Interviewer: The target is alkyl hydroperoxide reductase AhpD from Corynebacterium kroppenstedtii.

Target sequence: MALDNLKEGLPEYAKDLKLNLGTLSRSTELSEQQLWGTFLATAAATRNDTIISEIAEEASQHLSDEYVNAAYGAASIMAMNNVAYRAKSFLGSDYAQVRMGLRMNIINKSGIDKVDFELMALAVSTINGCHDCTKAHEKTVTSEGLTKEQVFEAVKIAATIQGVAQAIQIEAAR

Starting minibinder: QTFTLEEAEELLDIIASGEGKSSDELFRLGQLLAYSSGVDDDDDDDEFNLIKSDAYWLAMWYANQ

In silico complex, binder last:
């Protein structure tokens, strides 16, 4: 079954997270590439070695090499993007017209469907806590035809993956 | 969509100024430029790619206006 090793390693206090993980792995709200791409991108965003390796092992059975590369690309480029955009917001209107000048070329050279990359970026941005980035990615994906239900499925994946990573880290330390 | 480097720079300036256009319109223009191609094989041109990256950042700004 999908993610069996990851689920078996979760303690009793993480039972809800285990159940959510199972349900989401069987979801039909997203395409297979969107679903596993989002699982992989969000796992990478947690920065937890165990969840990254476990999710990558499963996700690679569902994803092309291009989607795997794009998921890792989304996690890493959004780590930069989410910091820079939040900082610009914190600095205020005096900085509104300052050009960012930071390369984001992966967004048009990801090797995958634009909407799928942007959905991964949305999910990663929720983990990193970037309000404005999340809204901008949502506008992009809904303008390309995704529904609010599809967007929120990616959010549920991000939320569940973050909780699972937290439980794994706790168990490793205790 | 394809642009020369000069066309891309001019469009970026229009988007950045925002004059006479709604935020939805500017969002769409920023997206158009961010996902555009260069003439010939200019997609590897660093200056063109920086313009597209700045257009992407502007589109994100206008999505929140």
């Amino acid at each position: 079954m999908a993610l069996d090793n990851l689920k078996e390693g979760l303690p009793e206090y993480a039972k809800d997270l285990k159940l959510n993980l199972g349900t989401l792995s069987r979801s039909t709200e997203l395409s297979e590439q969107q679903l596993w791409g989002t699982f992989l991108a969000t796992a990478a965003a947690t920065r937890n070695d165990t969840i990254i390796s476990e999710i990558a092992e499963e996700a690679s059975q569902h994803l092309s090499d291009e989607y795997v590369n794009a998921a890792y690309g989304a996690a890493s480029i959004m780590a930069m993007n989410n910091v820079a955009y939040r900082a610009k917001s914190f600095l205020g209107s005096d900085y509104a017209q300052v050009r960012m000048g930071l390369r984001m070329n992966i967004i048009n050279k990801s090797g995958i469907d634009k909407v799928d990359f942007e959905l991964m970026a949305l999910a990663v941005s929720t983990i990193n806590g970037c309000h404005d980035c999340t809204k901008a990615h949502e506008k992009t994906v809904t303008s390309e035809g995704l529904t609010k239900e599809q967007v929120f499925e990616a959010v549920k994946i991000a939320a569940t993956i973050q909780g699972v990573a937290q439980a794994i880290q706790i168990e490793a330390a205790r | 969509q394809t642009f020369t480097l000069e066309e891309a720079e001019e469009l970026l300036d229009i988007i950045a100024s925002g004059e006479g256009k709604s935020s939805d319109e500017l969002f769409r223009l920023g997206q158009l430029l961010a996902y555009s191609s260069g003439v010939d094989d200019d997609d590897d041109d660093d200056e063109f790619n920086l313009i597209k990256s700045d257009a992407y950042w502007l589109a994100m700004w206008y999505a929140n206006q």

All structures and effects on binding here are computed predictions, not measurements.

Is the binder variant A16Q, W57N, A63Y an upgrade or a downgrade?

Designer: A large predicted downgrade. The binder's W57, on helix 3, nestles among target N81, A84, Y85, M100, L102 and M104. Asparagine is probably too small and polar for that pocket, but the variant cannot be placed reliably, so its contacts are unknown.

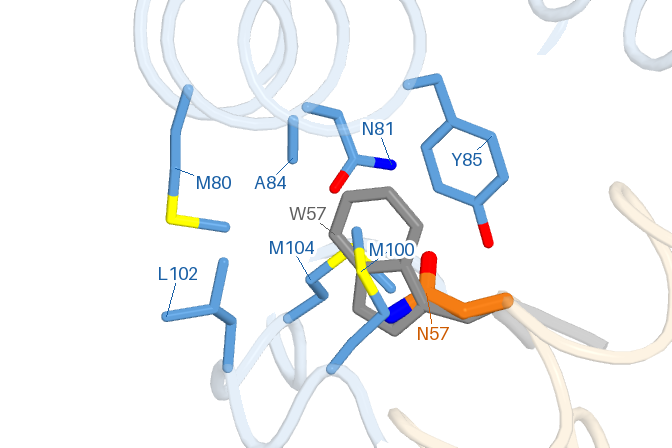
W57N near target Y85, M100, L102 and M104, with the old side chain gray, the new orange and target residues blue. In every panel, a dashed line is a polar contact in that particular model; the description keeps to bonds found in a majority of the models.

Interviewer: Would D24Q, Y35E, M60F and W61M disrupt the starting design's binding?

Designer: Yes, predicted binding is badly disrupted. The binder's Y35 lies against target I107, N108 and K114 and hydrogen-bonds to E118; glutamate offers only a salt bridge to K114. D24Q reduces a salt bridge with target K139 to a hydrogen bond, M60F trades target N81 for H137, and W61M loses ring packing.

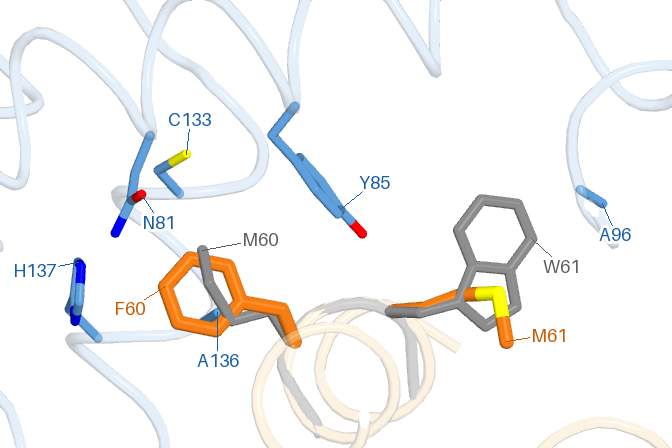
M60F and W61M near target Y85, A96, C133 and H137.

Interviewer: Are E9Q, D43E and M60L likely to be harmful?

Designer: Yes, likely harmful. The binder's M60 reaches target N81, Y85, C133 and A136, while the shorter, branched leucine keeps only Y85 and A136. That may outweigh the salt bridge D43E gains with target K109. Binder position 9 makes no lasting contact.

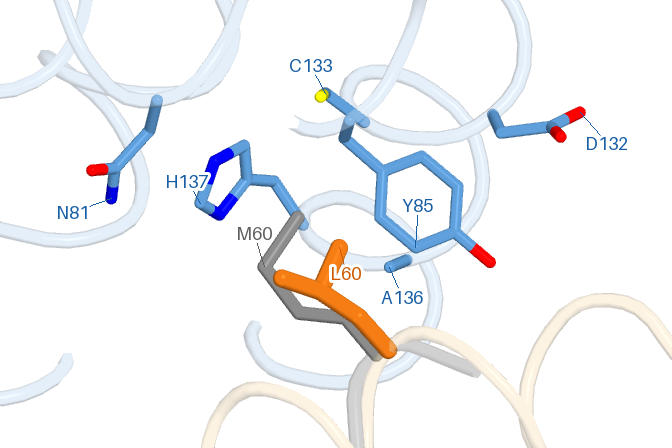
M60L near target N81, Y85, C133 and A136.

Interviewer: After S22T, F27W and D54E, how well does it bind?

Designer: Better than before, by prediction, and this becomes the parent. One carbon longer, the binder's E54 keeps aspartate's contacts with target R99 and G101 and adds packing and a backbone hydrogen bond at M100. F27W puts a broader ring against target K139, and S22T stays off the interface. Extra reach may help, though no mutation is isolated.

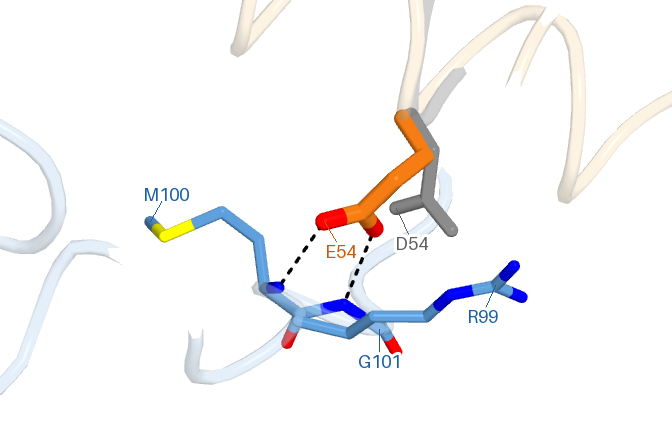
D54E near target R99, M100 and G101.

Interviewer: Are A16H, N49T and S53Q harmful or helpful?

Designer: Harmful, the predictions suggest. A16H gains hydrogen bonds to target Q97, but N49T nearly lets go of target N105. S53Q shifts a backbone hydrogen bond from target M104 to R103. The longer side chain may unsettle this loop, since salt bridges to target R99 and R103 also disappear.

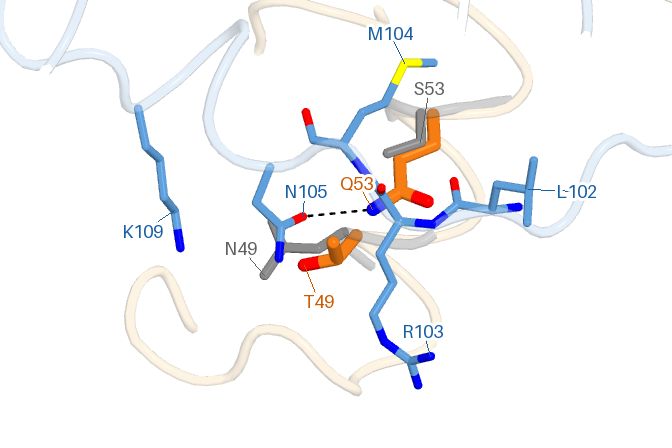
S53Q and N49T near target R103, M104 and N105.

Interviewer: With L12E, Y56N and N64E, does the binder attach better?

Designer: No, it is predicted to attach far less well, with no dependable placement. In the parent, Y56 covers target M104 and I107 and hydrogen-bonds to E118, a span asparagine probably cannot match. N64E could bring negative charge against target D132, while L12E replaces a residue that only grazes target R99.

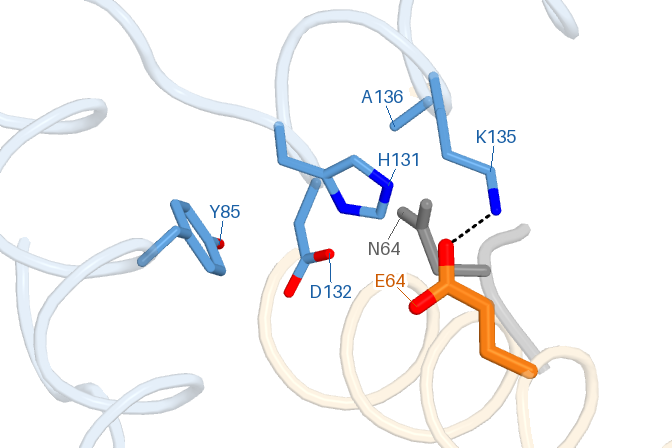
N64E near target D132, K135 and A136.

Interviewer: Is the L50W, S53F, N64W variant an upgrade or a downgrade?

Designer: A predicted downgrade. All three rings add packing, with L50W spreading from target R103 to G101 and L102. However, S53F gives up hydrogen bonds to target M104 and N105, and N64W loses its bond to the target's D132 backbone. Bulk seems a poor substitute for those polar contacts.

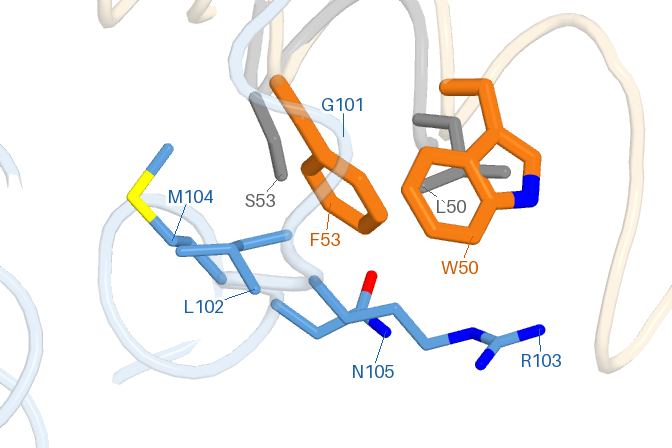
S53F and L50W near target G101 through N105.

Interviewer: Would A34L, Y35H, M60W and N64R disrupt binding?

Designer: Yes, severely, as modelled. A34L adds packing on target N108, M60W extends to target M78 and H137, and N64R forms a salt bridge with target D132. But Y35H loses its packing and its bond to target E118, and the binder's W57 loses target N81, perhaps crowded by the new tryptophan.

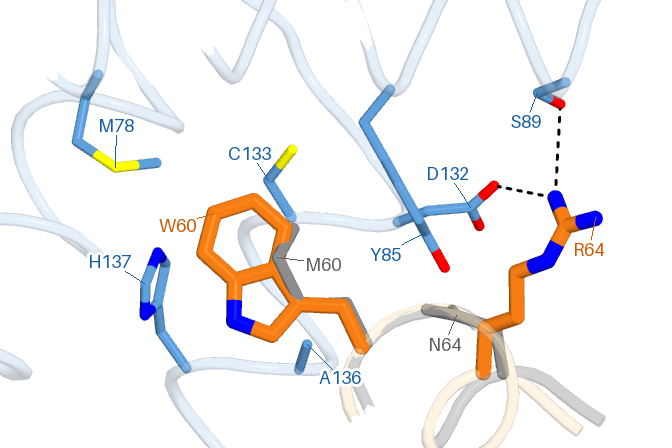
M60W and N64R near target M78, Y85, D132 and H137.

Interviewer: Are W57N, M60I and N64D likely to harm binding?

Designer: Yes, the expected harm is large. W57N retains target Y85, M100 and M104 but abandons N81, A84 and L102, presumably leaving the pocket underfilled. M60I loses target C133. N64D pairs with target K135 but sits beside the target's like-charged D132.

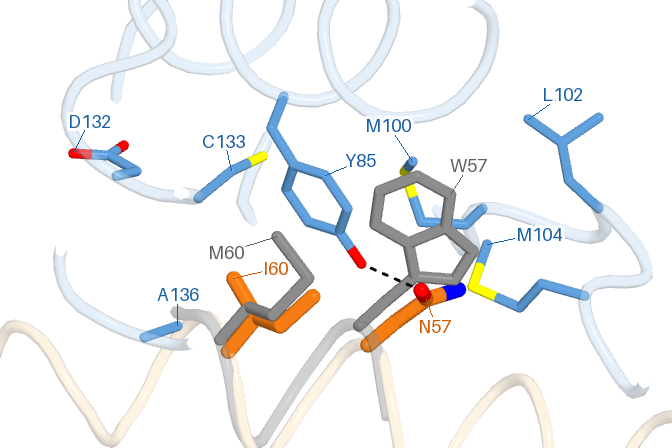
W57N and M60I near target Y85, L102, M104 and C133.

Interviewer: After D13G, W27E and M60V, how well does it bind?

Designer: Much less well, by prediction. D13G removes a salt bridge to target R99, and M60V falls short of target C133. W27E swaps packing on target K139 for a salt bridge, but the binder's D24 loses its own bridge there, so the acids may compete for one lysine.

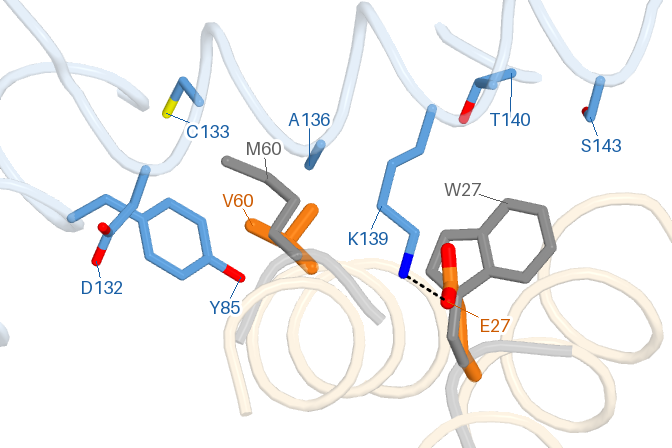
M60V and W27E near target Y85, C133, A136 and K139.

Interviewer: Are D24E, V39A and K52R harmful or helpful?

Designer: Slightly helpful in the predictions, making this the new parent. D24E preserves the bridge to target K139, and V39A has no persistent contact. K52R adds a hydrogen bond to target N105, plausibly through arginine's longer reach, although its positive charge remains near target K109.

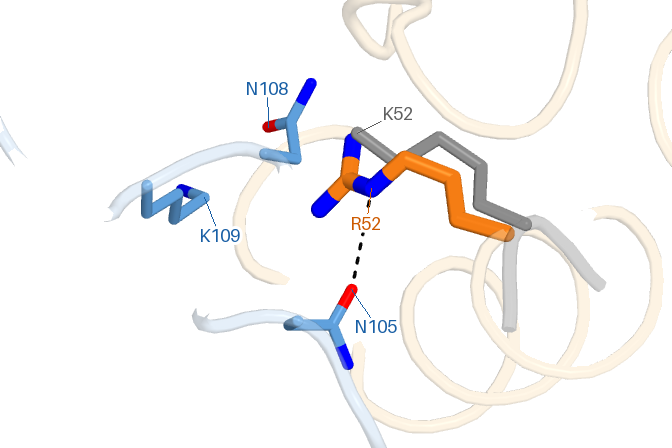
K52R near target N105, N108 and K109.

Interviewer: Does it attach better after N49K, L50W and A63V?

Designer: No, predicted attachment is about as before, so the parent stays. L50W again spreads over target G101 through R103, and A63V adds target K139 to its A136 contact, while N49K largely leaves target N105. Gains and losses may cancel.

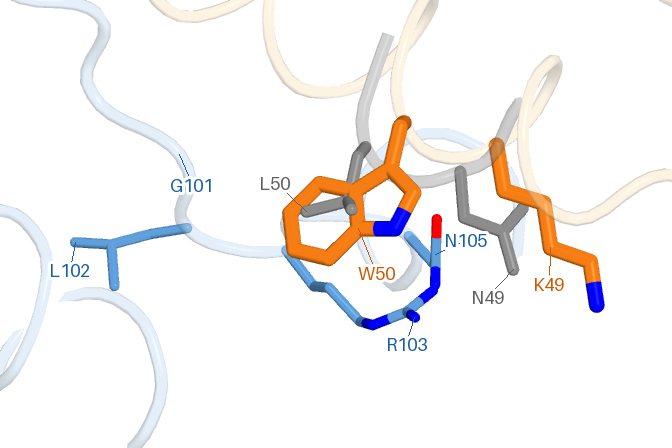
L50W and N49K near target G101, L102, R103 and N105.

Interviewer: Is the E6D, E9R, G30A, W61Y variant an upgrade or a downgrade?

Designer: A predicted upgrade, and it becomes the parent. The contacts don't explain it well: the first three positions hardly meet the target, and W61Y gives up packing on target Y85 and A96, merely brushing Y85. Alanine may steady helix 2 better than glycine, but that is conjecture.

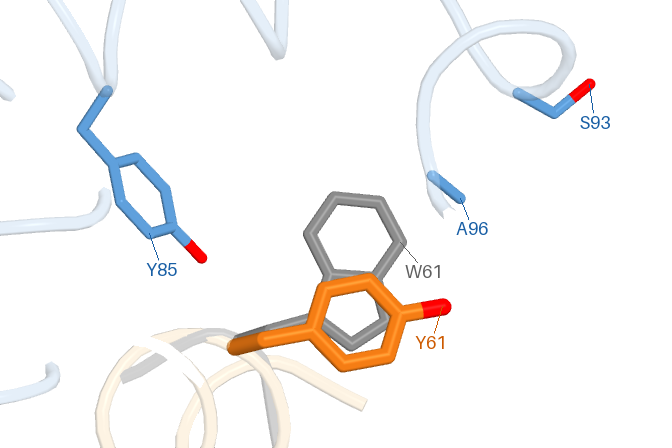
W61Y near target Y85, S93 and A96.

Interviewer: Would A16M, E24D and W27F disrupt binding?

Designer: Yes, computed binding weakens. A16M goes from skimming target Q97 to resting against R99. Binder positions 24 and 27 keep their salt bridge and packing with target K139, so the reason is unclear, though the binder's Q31 loses its hydrogen bond to target K114.

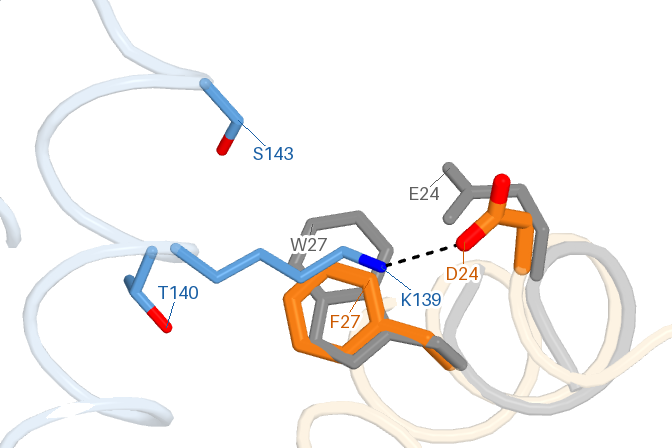
W27F and E24D near target K139, T140 and S143.

Interviewer: Are F3Y, L11I, Q31E and D45N likely to be harmful?

Designer: Yes, harm is predicted. Of these binder positions, only 31 steadily touches the target. Glutamine hydrogen-bonds to target K114 and T140; glutamate keeps both partners, now with a salt bridge to K114. Stripping water from the charge might cost more than the bridge returns, or the other mutations may affect the fold.

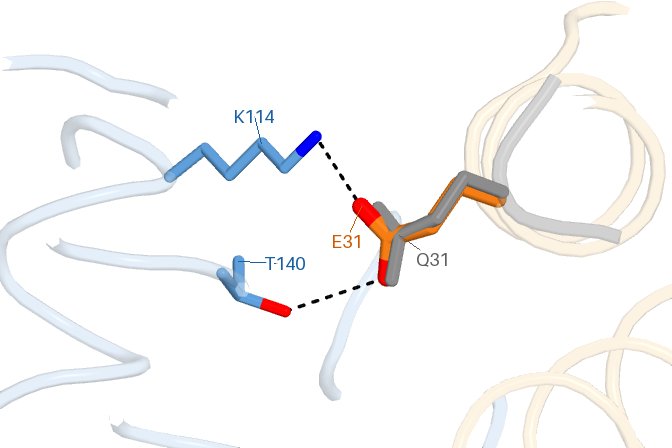
Q31E near target K114 and T140.

Interviewer: After A16E, Q31M, E54D and Y61W, how well does it bind?

Designer: It is expected to bind less well. Q31M replaces both hydrogen bonds with packing on target T140, and the shortening in E54D loses target M100. Those losses may outweigh A16E's new salt bridge to target R99 and Y61W's restored contacts with target Y85 and A96.

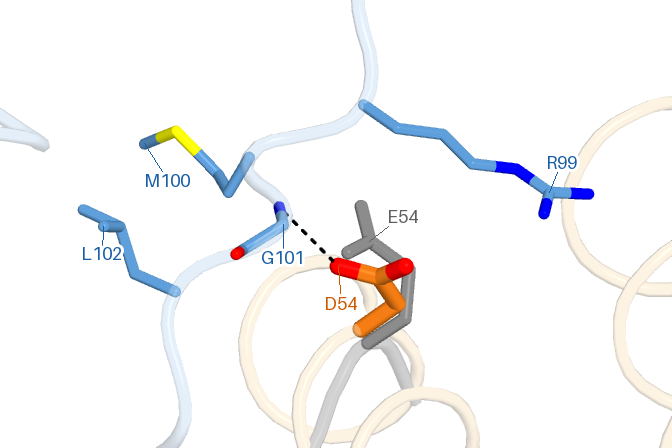
E54D near target R99, M100 and G101.

Interviewer: Are A16Q, K21Y, A30G and Q31M harmful or helpful?

Designer: Harmful, going by the predictions. A16Q gains hydrogen bonds to target Q97 and R99, but Q31M again forfeits those to target K114 and T140. Binder positions 21 and 30 remain out of regular contact, though glycine could loosen helix 2.

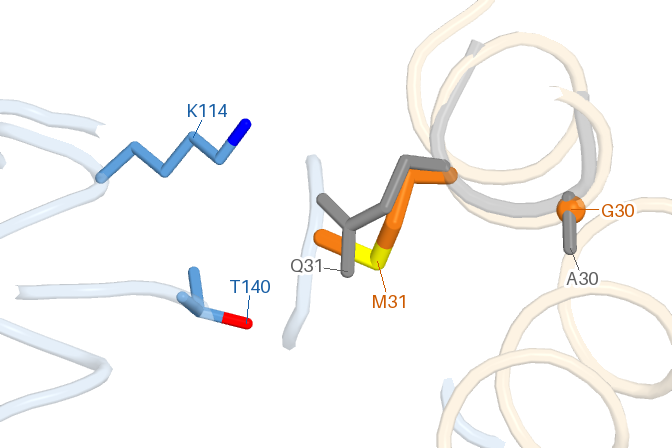
Q31M and A30G with target K114 and T140.

Interviewer: With E24D, W27F, R52K and Y61W, does it attach better?

Designer: No, predicted attachment is far weaker. All four restore starting residues. Contacts with target K139 persist, and Y61W regains target A96. R52K exchanges packing on target N108 for a hydrogen bond and brings its charge near target K109. Repulsion may contribute, as may packing lost at binder L50, M60 and A63, but these shifts hardly explain so large a drop.

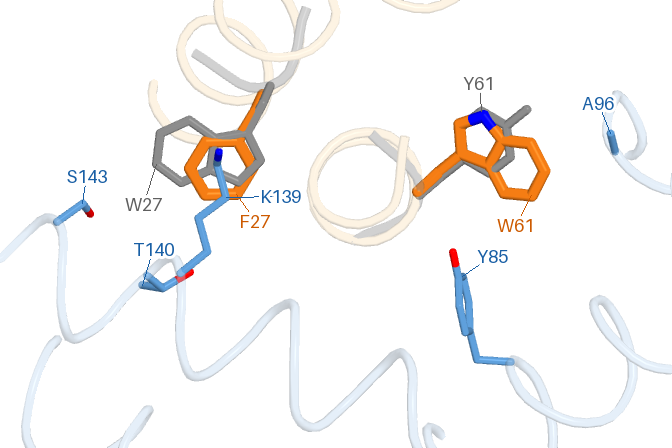
W27F and Y61W near target Y85, A96 and K139.

Interviewer: Which design is best overall?

Designer: The parent carrying E6D, E9R, S22T, D24E, F27W, G30A, V39A, K52R, D54E and W61Y. It is predicted to bind far better than the start, with a confidently modelled interface.

Final sequence: QTFTLDEARELLDIIASGEGKTSEELWRLAQLLAYSSGADDDDDDDEFNLIRSEAYWLAMYYANQ

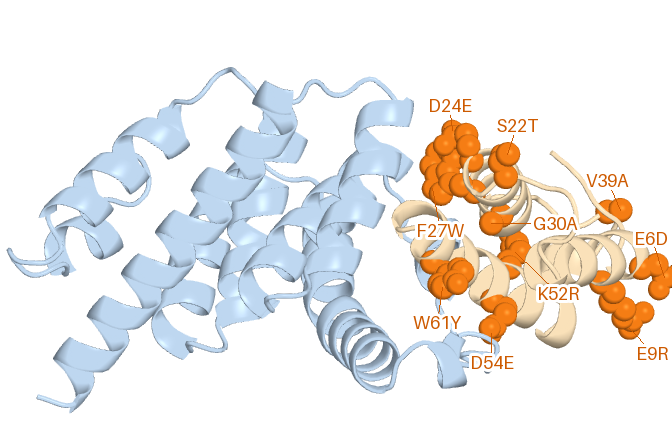
The final complex, with the target pale blue, the binder pale orange and side chains that differ from the start as orange spheres.

Interviewer: What does this target want from a binder?

Designer: The predictions favor a hydrophobic core on the binder's helix 3: tryptophan at 57 for the pocket around target Y85 and M104, tyrosine at 56 to pack and bond with target E118, and flexible methionine at 60 beside target C133 and A136.

Around that core, they favor polar side chains that meet the target's backbone: small serine at binder position 53, long glutamate at 54 and neutral asparagine at 64. On helix 2, they favor the binder's Q31 and Y35 against target K114, and its E24 and W27 against target K139. Acids at binder positions 13 and 46 complement target R99 and R103.

They disfavor variants that shrink the binder's aromatics at 35, 56 or 57, replace its M60 or Q31, enlarge its S53, or put an acid beside target D132. Because mutations come in groups, each preference is an inference, but added contacts repeatedly fail to improve predicted binding when established ones are lost.